The target is a DUF4911 domain-containing protein, with the sequence: MKSYEYIISTDKYNIDFINKVVEAYEGLAIIRTLDRKEGLIKLLTNTYFIDDINLLIDKFRKNGIDMKILEERVWKGEL

The starting binder was a nanobody (VHH), numbered sequentially along its chain: QVQLVESGGGMVQPGGSLRLSCAASGFTFRLSAISWVRRAPGKGPEWVSTIYSFSGQTDYADSVKGRFTISRDNAKNTLYLQMNSLKPEDTALYYCAKISYEGARKQYYWGQGTQVTVSS

Co-folded model of the target and the binder:
């Protein structure tokens, strides 16, 4: 089991809502804001949850929350 | 190391079509967003289109919507741009481009570009 990260662009005004929704799924993932003004966030999870995260991102999109995945990868250990 | 190599440019009359290709290596292509950017003579770079990882979501500049189609073949590590209904204002050097993220730090990669010329 390895840590996995998504680099995501979203509307900056949705960041707090996205954080709140992800927190409701305890142990699934954590969100870090990389650049609030540009709407850039990192989602950190593990390889067991990739399918669950992809479904969650799709649900955000279907509800009008823009979620553009810029990069995804096994986490290299850098914060 | 990241390498991006564009091809498929050429001369075409207005209303014509071209398909550009970008061969990618040195990164996990299927897991990365990748873009087409163009530079017209005497102008700065203009974003054209992006294709994202996961669902194949795409975005286009307003000036090319309905005429250009971005696509990717993850098995071949190749990005495409199908350009239809070409106009003289589409004349530019076209590059594929990628941004890599290390935390908040951004690293930009570009190819050498392929020239597209649309003229009568």
């Amino acid at each position: 089991m390895k840590s996995y990260e998504y680099i995501i662009s979203t509307d900056k005004y949705n960041i707090d809502f996205i954080n709140k929704v992800v927190e409701a799924y305890e142990g699934l993932a954590i969100i870090r804001t990389l650049d609030r003004k540009e709407g850039l966030i990192k989602l950190l999870t593990n390889t067991y949850f990739i399918d669950d995260i992809n479904l969650l991102i799709d649900k955000f999109r279907k509800n009008g929350i823009d979620m553009k995945i810029l990069e995804e990868r096994v986490w290299k250990g850098e914060l | 190391q990241v390498q991006l190599v564009e091809s498929g440019g050429g001369m075409v009359q207005p209303g014509g079509s071209l398909r550009l290709s970008c061969a990618a290596s040195g990164f996990t292509f299927r897991l990365s967003a990748i873009s087409w950017v163009r530079r017209a003579p005497g102008k700065g770079p203009e974003w054209v289109s992006t294709i994202y990882s996961f669902s194949g979501q795409t975005d286009y500049a307003d000036s090319v919507k309905g005429r250009f189609t971005i696509s990717r073949d993850n098995a071949k590590n190749t990005l495409y741009l199908q350009m239809n209904s070409l106009k003289p204002e589409d004349t530019a050097l076209y590059y594929c481009a990628k941004i890599s993220y290390e935390g908040a730090r951004k690293q930009y990669y570009w190819g050498q570009g392929t020239q597209v010329t649309v003229s009568s």

All structures and outcomes below reflect how a prediction model saw the interface, and none was measured in a laboratory.

## Trial 1: Tyr101 to Arg

Replacing the binder's Tyr101 with Arg in CDR3 was predicted to weaken binding. The tyrosine had rested against target Ile7, Leu40 and Leu70, with backbone hydrogen bonds to Glu71 and Arg73. The variant could not be placed reliably, but a charged side chain plausibly suited this hydrophobic patch less than a ring did. The starting design remained the current lead.

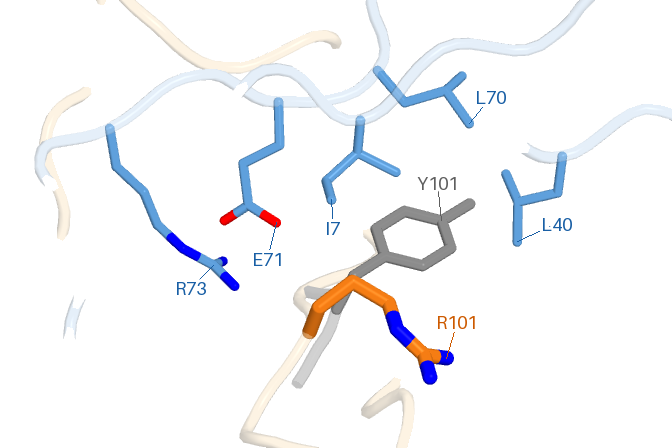
Tyr101 to Arg, overlaid on the earlier pose, with the old side chain gray, the new one orange and target Ile7, Leu40, Leu70, Glu71 and Arg73 blue. In every panel, a dashed line is a polar contact in that particular model; the description keeps to bonds found in a majority of the models.

## Trial 2: Asp59 to Gly

Asp59 to Gly in CDR2 was expected to hurt and was dropped. The aspartate had formed a salt bridge with target Lys68, which glycine cannot make. Losing that pair was the likely cause, although the variant's binding position was uncertain.

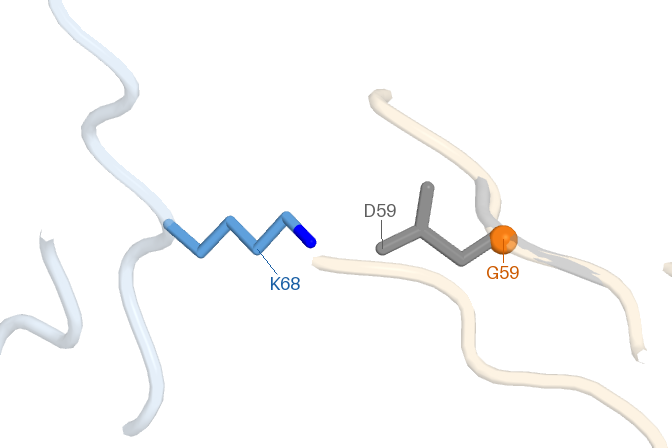
Asp59 to Gly, overlaid on the earlier pose, beside target Lys68.

## Trial 3: Phe54 to Gly

With Phe54 to Gly in CDR2, predicted binding improved, and the variant became the current lead. The ring had lain against target Asn54, Arg61 and Ile69, whereas glycine only grazed Glu72. Losing contacts does not itself explain a gain; perhaps a smaller, more flexible residue let the loop settle against the target strand.

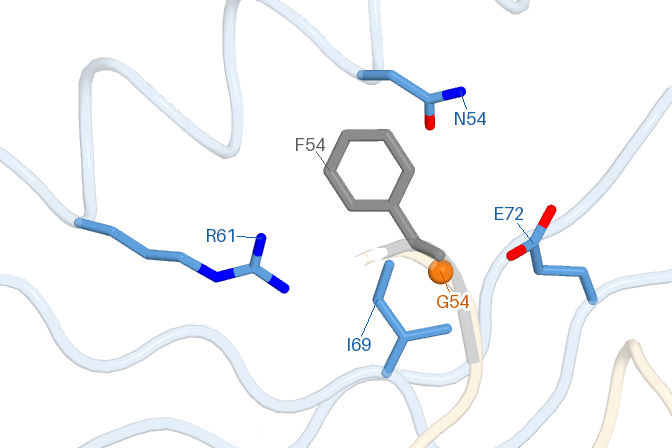
Phe54 to Gly, with target Asn54, Arg61, Ile69 and Glu72.

## Trial 4: Ser53 to Trp

Ser53 to Trp in CDR2 was predicted to destabilize the complex greatly and was discarded. Serine had made a backbone-to-backbone hydrogen bond with target Ile69 and another hydrogen bond with Glu72. No dependable arrangement emerged for tryptophan, which was probably too bulky where the two backbones met.

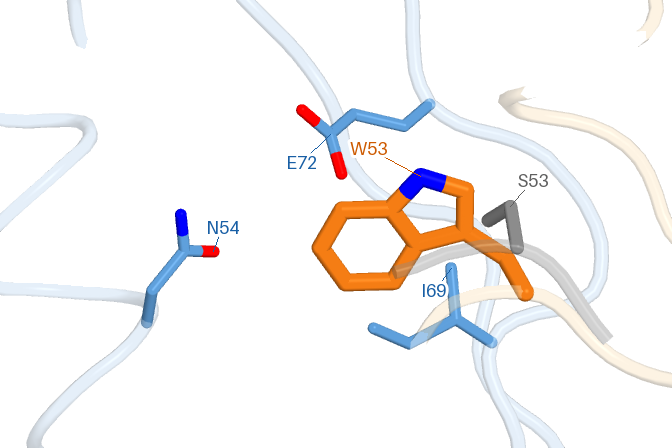
Ser53 to Trp, with target Asn54, Ile69 and Glu72.

## Trial 5: Positions 31, 100 and 102

Leu31 to Val in CDR1, with Ser100 to Pro and Glu102 to Arg in CDR3, sharply reduced predicted binding. In the current lead, Leu31 leaned on target Glu72 and bonded to its backbone, while Ser100 and Glu102 only brushed target Glu71 and Arg73, respectively. The variant had no trustworthy placement and was dropped. Proline may have distorted CDR3, but no replacement was tested alone.

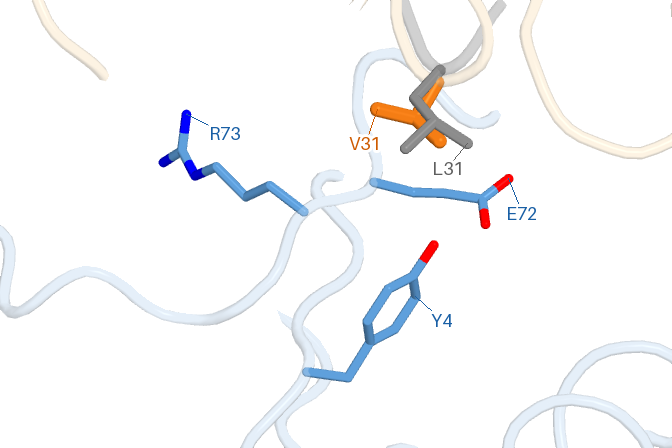
Leu31 to Val, with target Tyr4, Glu72 and Arg73.

## Trial 6: Ser53 to Ala

Ser53 to Ala was predicted to strengthen binding and was carried forward. Alanine gave up the hydrogen bond to target Glu72 but kept the backbone bond to Ile69. It also nestled against that isoleucine, as the binder's Tyr52 now did too. Given the tryptophan result, this site seemed to favor a side chain that was both small and nonpolar.

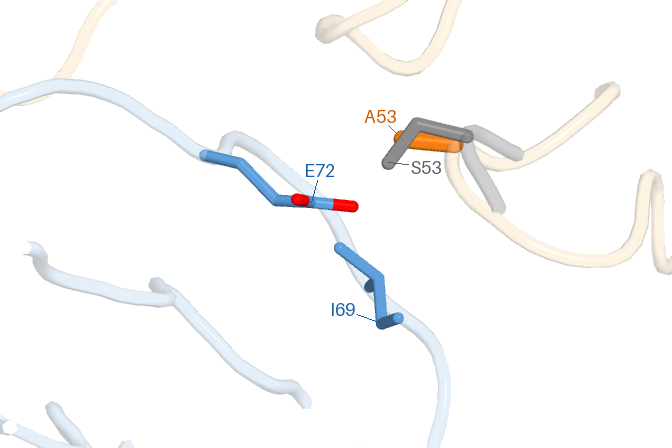
Ser53 to Ala, with target Ile69 and Glu72.

## Trial 7: Lys106 to Tyr

Changing Lys106 to Tyr in CDR3 was predicted to be damaging, so the current lead stood. A salt bridge with target Glu38 gave way to contact with Leu40. Meanwhile, the binder's Tyr101 gained contact with target Leu34 but lost its contact with Leu70 and its backbone hydrogen bond to Glu71. Disturbing Tyr101 may have cost more than the new packing returned.

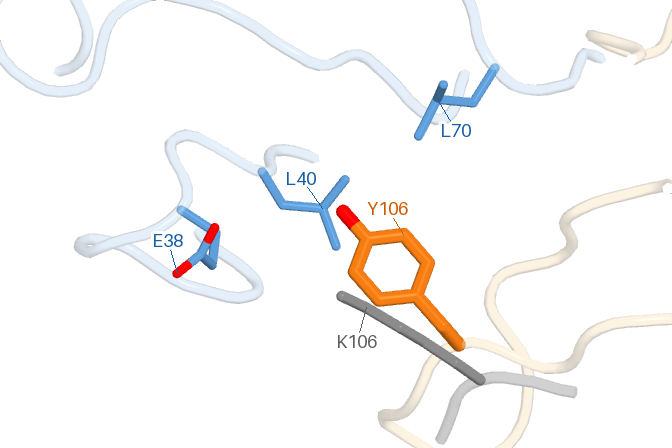
Lys106 to Tyr, with target Glu38, Leu40 and Leu70.

## Trial 8: Positions 53, 56, 100 and 102

Together, Ala53 to Ser, Gly56 to Ser, Ser100 to Gly and Glu102 to Ser were expected to hurt, and none was kept. Ser53 regained its hydrogen bond to target Glu72, but the binder's Tyr52 lost contact with target Ile69, and Ser55 lost its bond to target Arg61. Position 102 traded a salt bridge with target Lys76 for a hydrogen bond to Glu78, while contacts at 56 and 100 stayed negligible. The result fitted a preference for Ala53 without isolating it.

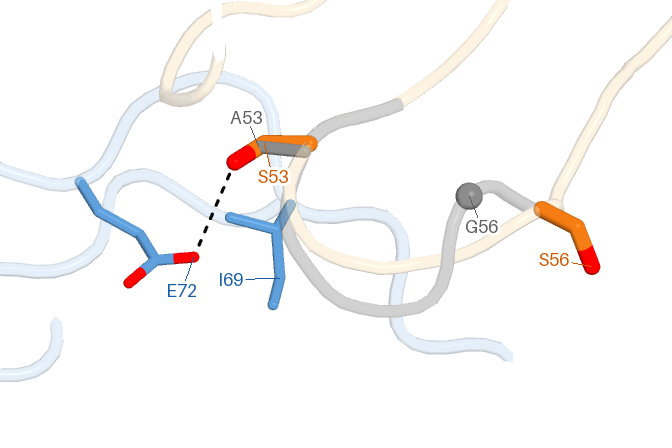
Ala53 to Ser and Gly56 to Ser, with target Ile69 and Glu72.

## Trial 9: Ala33 to Trp

Ala33 to Trp in CDR1 was predicted to weaken binding severely and was set aside. Both residues lay against target Leu70 and bonded to its backbone, but the binder's Ser55 lost its hydrogen bond to target Arg61. That hardly explains so large an effect; the indole may have crowded the paired backbones.

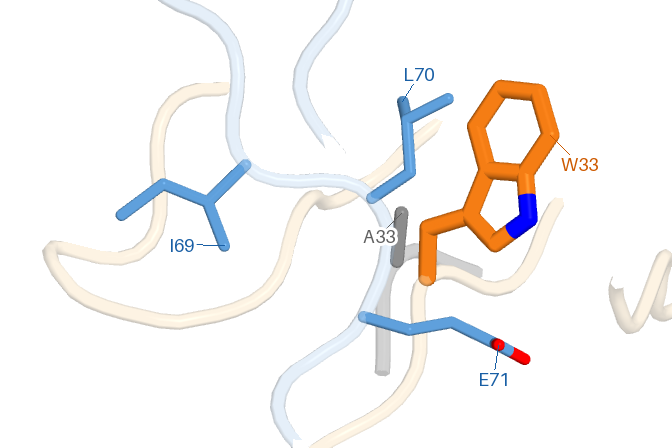
Ala33 to Trp, with target Ile69, Leu70 and Glu71.

## Trial 10: Positions 31, 99 and 102

Combining Leu31 to Arg, Ile99 to Leu and Glu102 to Asp reduced predicted binding, leaving the current lead in place. Arg31 kept leucine's contacts with target Glu72 without adding a salt bridge, and position 99 still only skimmed target Glu71. The shorter Asp102 lost the bridge to target Lys76, but also escaped the like charge of Glu78. No single cause stood out.

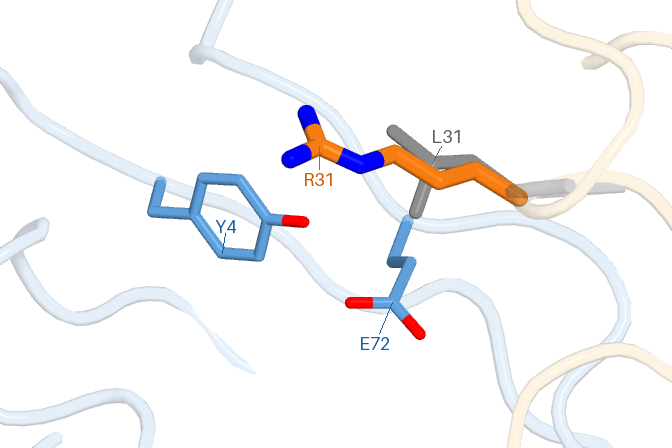
Leu31 to Arg, with target Tyr4 and Glu72.

## Trial 11: Positions 32, 55 and 107

Ser32 to Phe, Ser55 to Asp and Gln107 to Lys were jointly predicted to stabilize the complex, and all entered the current lead. Phe32 pressed against target Glu71, which serine had scarcely reached. Asp55 turned a hydrogen bond with target Arg61 into a salt bridge, while position 107 made no lasting contact. These gains apparently outweighed Asp55's closeness to target Asp58 and the loss of the bridge between binder Lys98 and target Glu71.

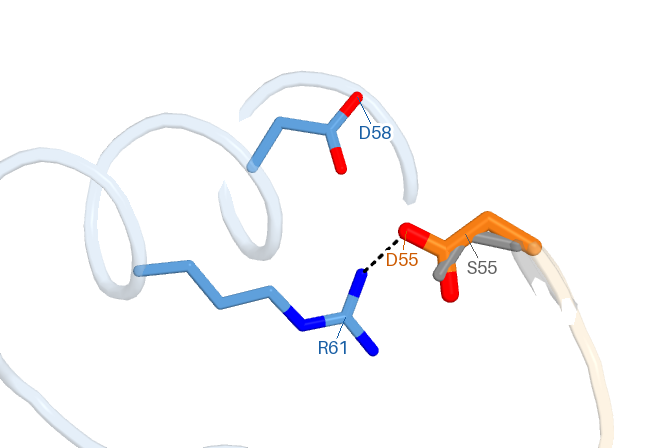
Ser55 to Asp, with target Asp58 and Arg61.

## Trial 12: Positions 33, 52, 55 and 103

The set of Ala33 to Ile, Tyr52 to Arg, Asp55 to Asn and Gly103 to Pro was predicted to be highly damaging and was rejected. Ala33 had adjoined target Leu70, Tyr52 had covered target Lys68 through Leu70, and Gly103 had lightly touched target Leu34 and Leu40. The variant's placement was unresolved. Possible causes included crowding at 33, repulsion between Arg52 and target Lys68, loss of Asp55's bridge to target Arg61, and a stiffer CDR3.

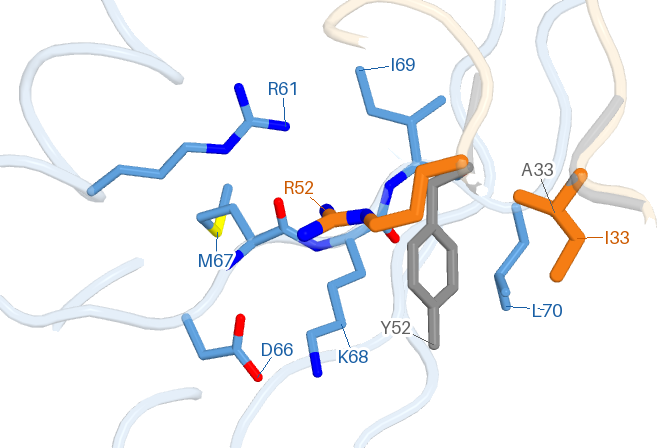
Tyr52 to Arg and Ala33 to Ile, overlaid on the earlier pose, with target Arg61 and Asp66 through Leu70.

## Trial 13: Positions 31, 99, 106 and 108

Leu31 to Phe, Ile99 to Thr, Lys106 to Pro and Tyr108 to Thr were expected to help as a group, and this variant became the current lead. Phe31 kept the contacts with target Glu72 and also reached Val74, while the binder's Gly54 gained a backbone hydrogen bond to Glu72. Positions 99 and 108 remained peripheral. Pro106 gave up the salt bridge with target Glu38, suggesting that it was dispensable. The wider reach of Phe31 offered a plausible explanation, though it was not tested separately.

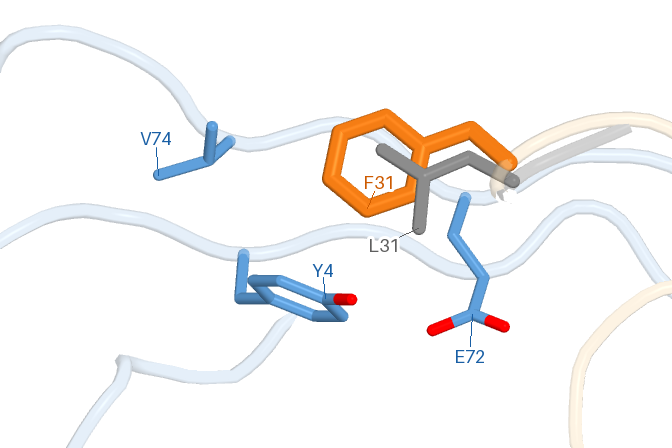
Leu31 to Phe, with target Tyr4, Glu72 and Val74.

## Trial 14: Arg105 to Asn

Arg105 to Asn in CDR3 left predicted binding essentially unchanged. Neither residue engaged the target consistently, which probably explains why removing the charge mattered little. The current lead kept arginine.

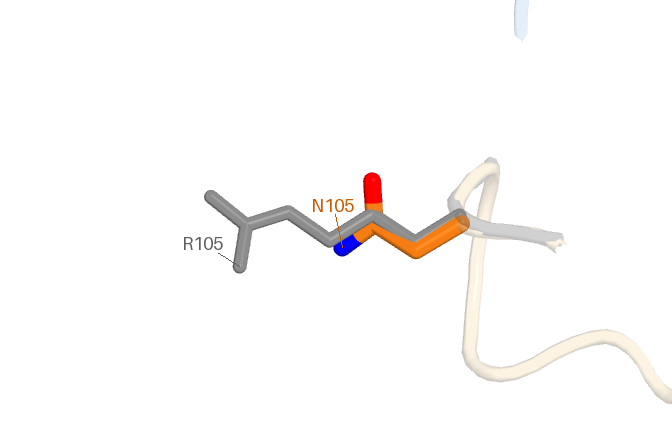
Arg105 to Asn, with no target residue near enough to be drawn.

## Trial 15: Positions 32, 57, 59 and 100

With Phe32 to Val, Gln57 to Ser, Asp59 to Asn and Ser100 to Arg, predicted binding was greatly reduced, and the current lead was retained. Val32 made only glancing contact with target Leu70 and Glu71. Ser57 lost glutamine's hydrogen bond and packing with target Arg61, and Asn59 lost the salt bridge to target Lys68. Arg100 placed a positive charge near target Arg73. Any of these could have contributed, and the loss at 59 echoed trial 2.

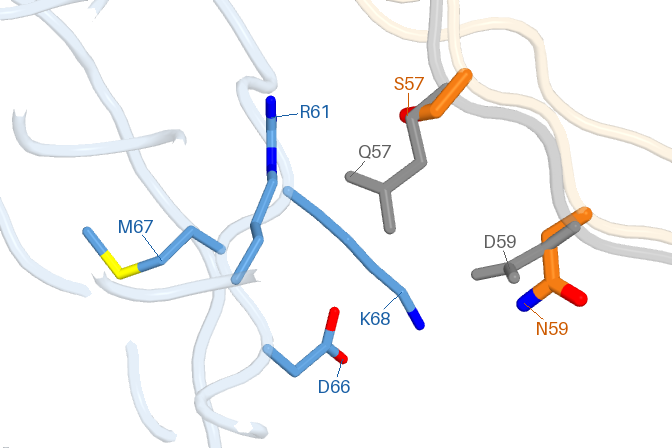
Gln57 to Ser and Asp59 to Asn, with target Arg61, Asp66, Met67 and Lys68.

## Trial 16: Glu102 to Asn

Glu102 to Asn was predicted to be tolerated, with no clear gain, and was not adopted. In the current lead, Glu102 only brushed target Arg73. Asn102 and the binder's Phe31 both settled against that arginine, but Tyr101 lost its backbone hydrogen bond to it, and Ala104 lost contact with target Leu34. The changes appeared to cancel.

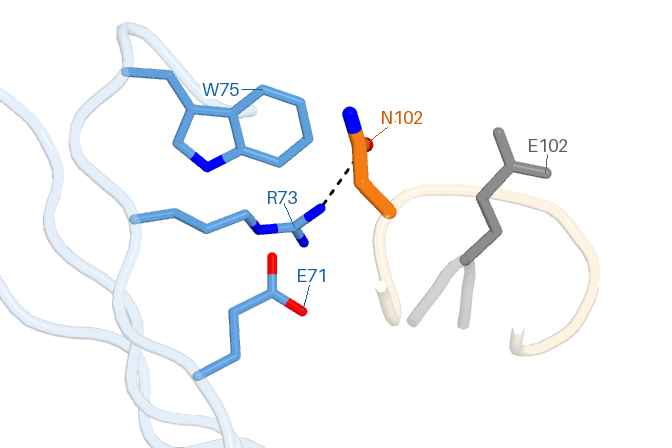
Glu102 to Asn, with target Glu71, Arg73 and Trp75.

## The final design and what the predictions favor

The best design came from trial 13: QVQLVESGGGMVQPGGSLRLSCAASGFTFRFFAISWVRRAPGKGPEWVSTIYAGDGQTDYADSVKGRFTISRDNAKNTLYLQMNSLKPEDTALYYCAKTSYEGARPKTYWGQGTQVTVSS

It carried Leu31 to Phe, Ser32 to Phe, Ser53 to Ala, Phe54 to Gly, Ser55 to Asp, Ile99 to Thr, Lys106 to Pro, Gln107 to Lys and Tyr108 to Thr. Its predicted binding was much improved over the start, and its interface was modelled with moderate confidence.

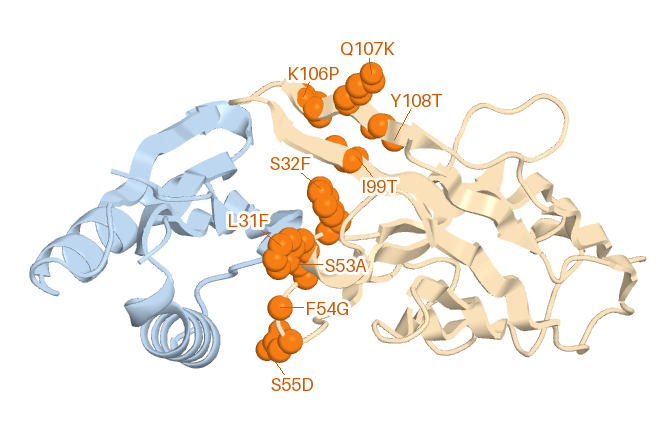
The final complex, with the target pale blue, the binder pale orange and side chains that differ from the start as orange spheres.

The predictions favor a binder that follows the target strand from Lys68 to Val74, making backbone hydrogen bonds through binder positions 31, 33, 53, 54 and 101. Small residues suit the closest approach: Ala33, Ala53 and Gly54, each supported by a single replacement. Around them, aromatic side chains supply packing, with Tyr101 on target Ile7, Leu40 and Leu70, and Tyr52, Phe31 and Phe32 along the strand. Acidic and polar side chains meet the target's basic ones, with Asp59 at target Lys68, and Asp55 and Gln57 at the target's helical Arg61. Support for positions 31, 32, 52, 55 and 57 comes only from contacts and combined replacements.

The predictions disfavor bulk at binder positions 33, 53 and 54, arginine at 101, removal of the acid at 59, and new CDR3 contacts made at the expense of Tyr101's hold on the strand.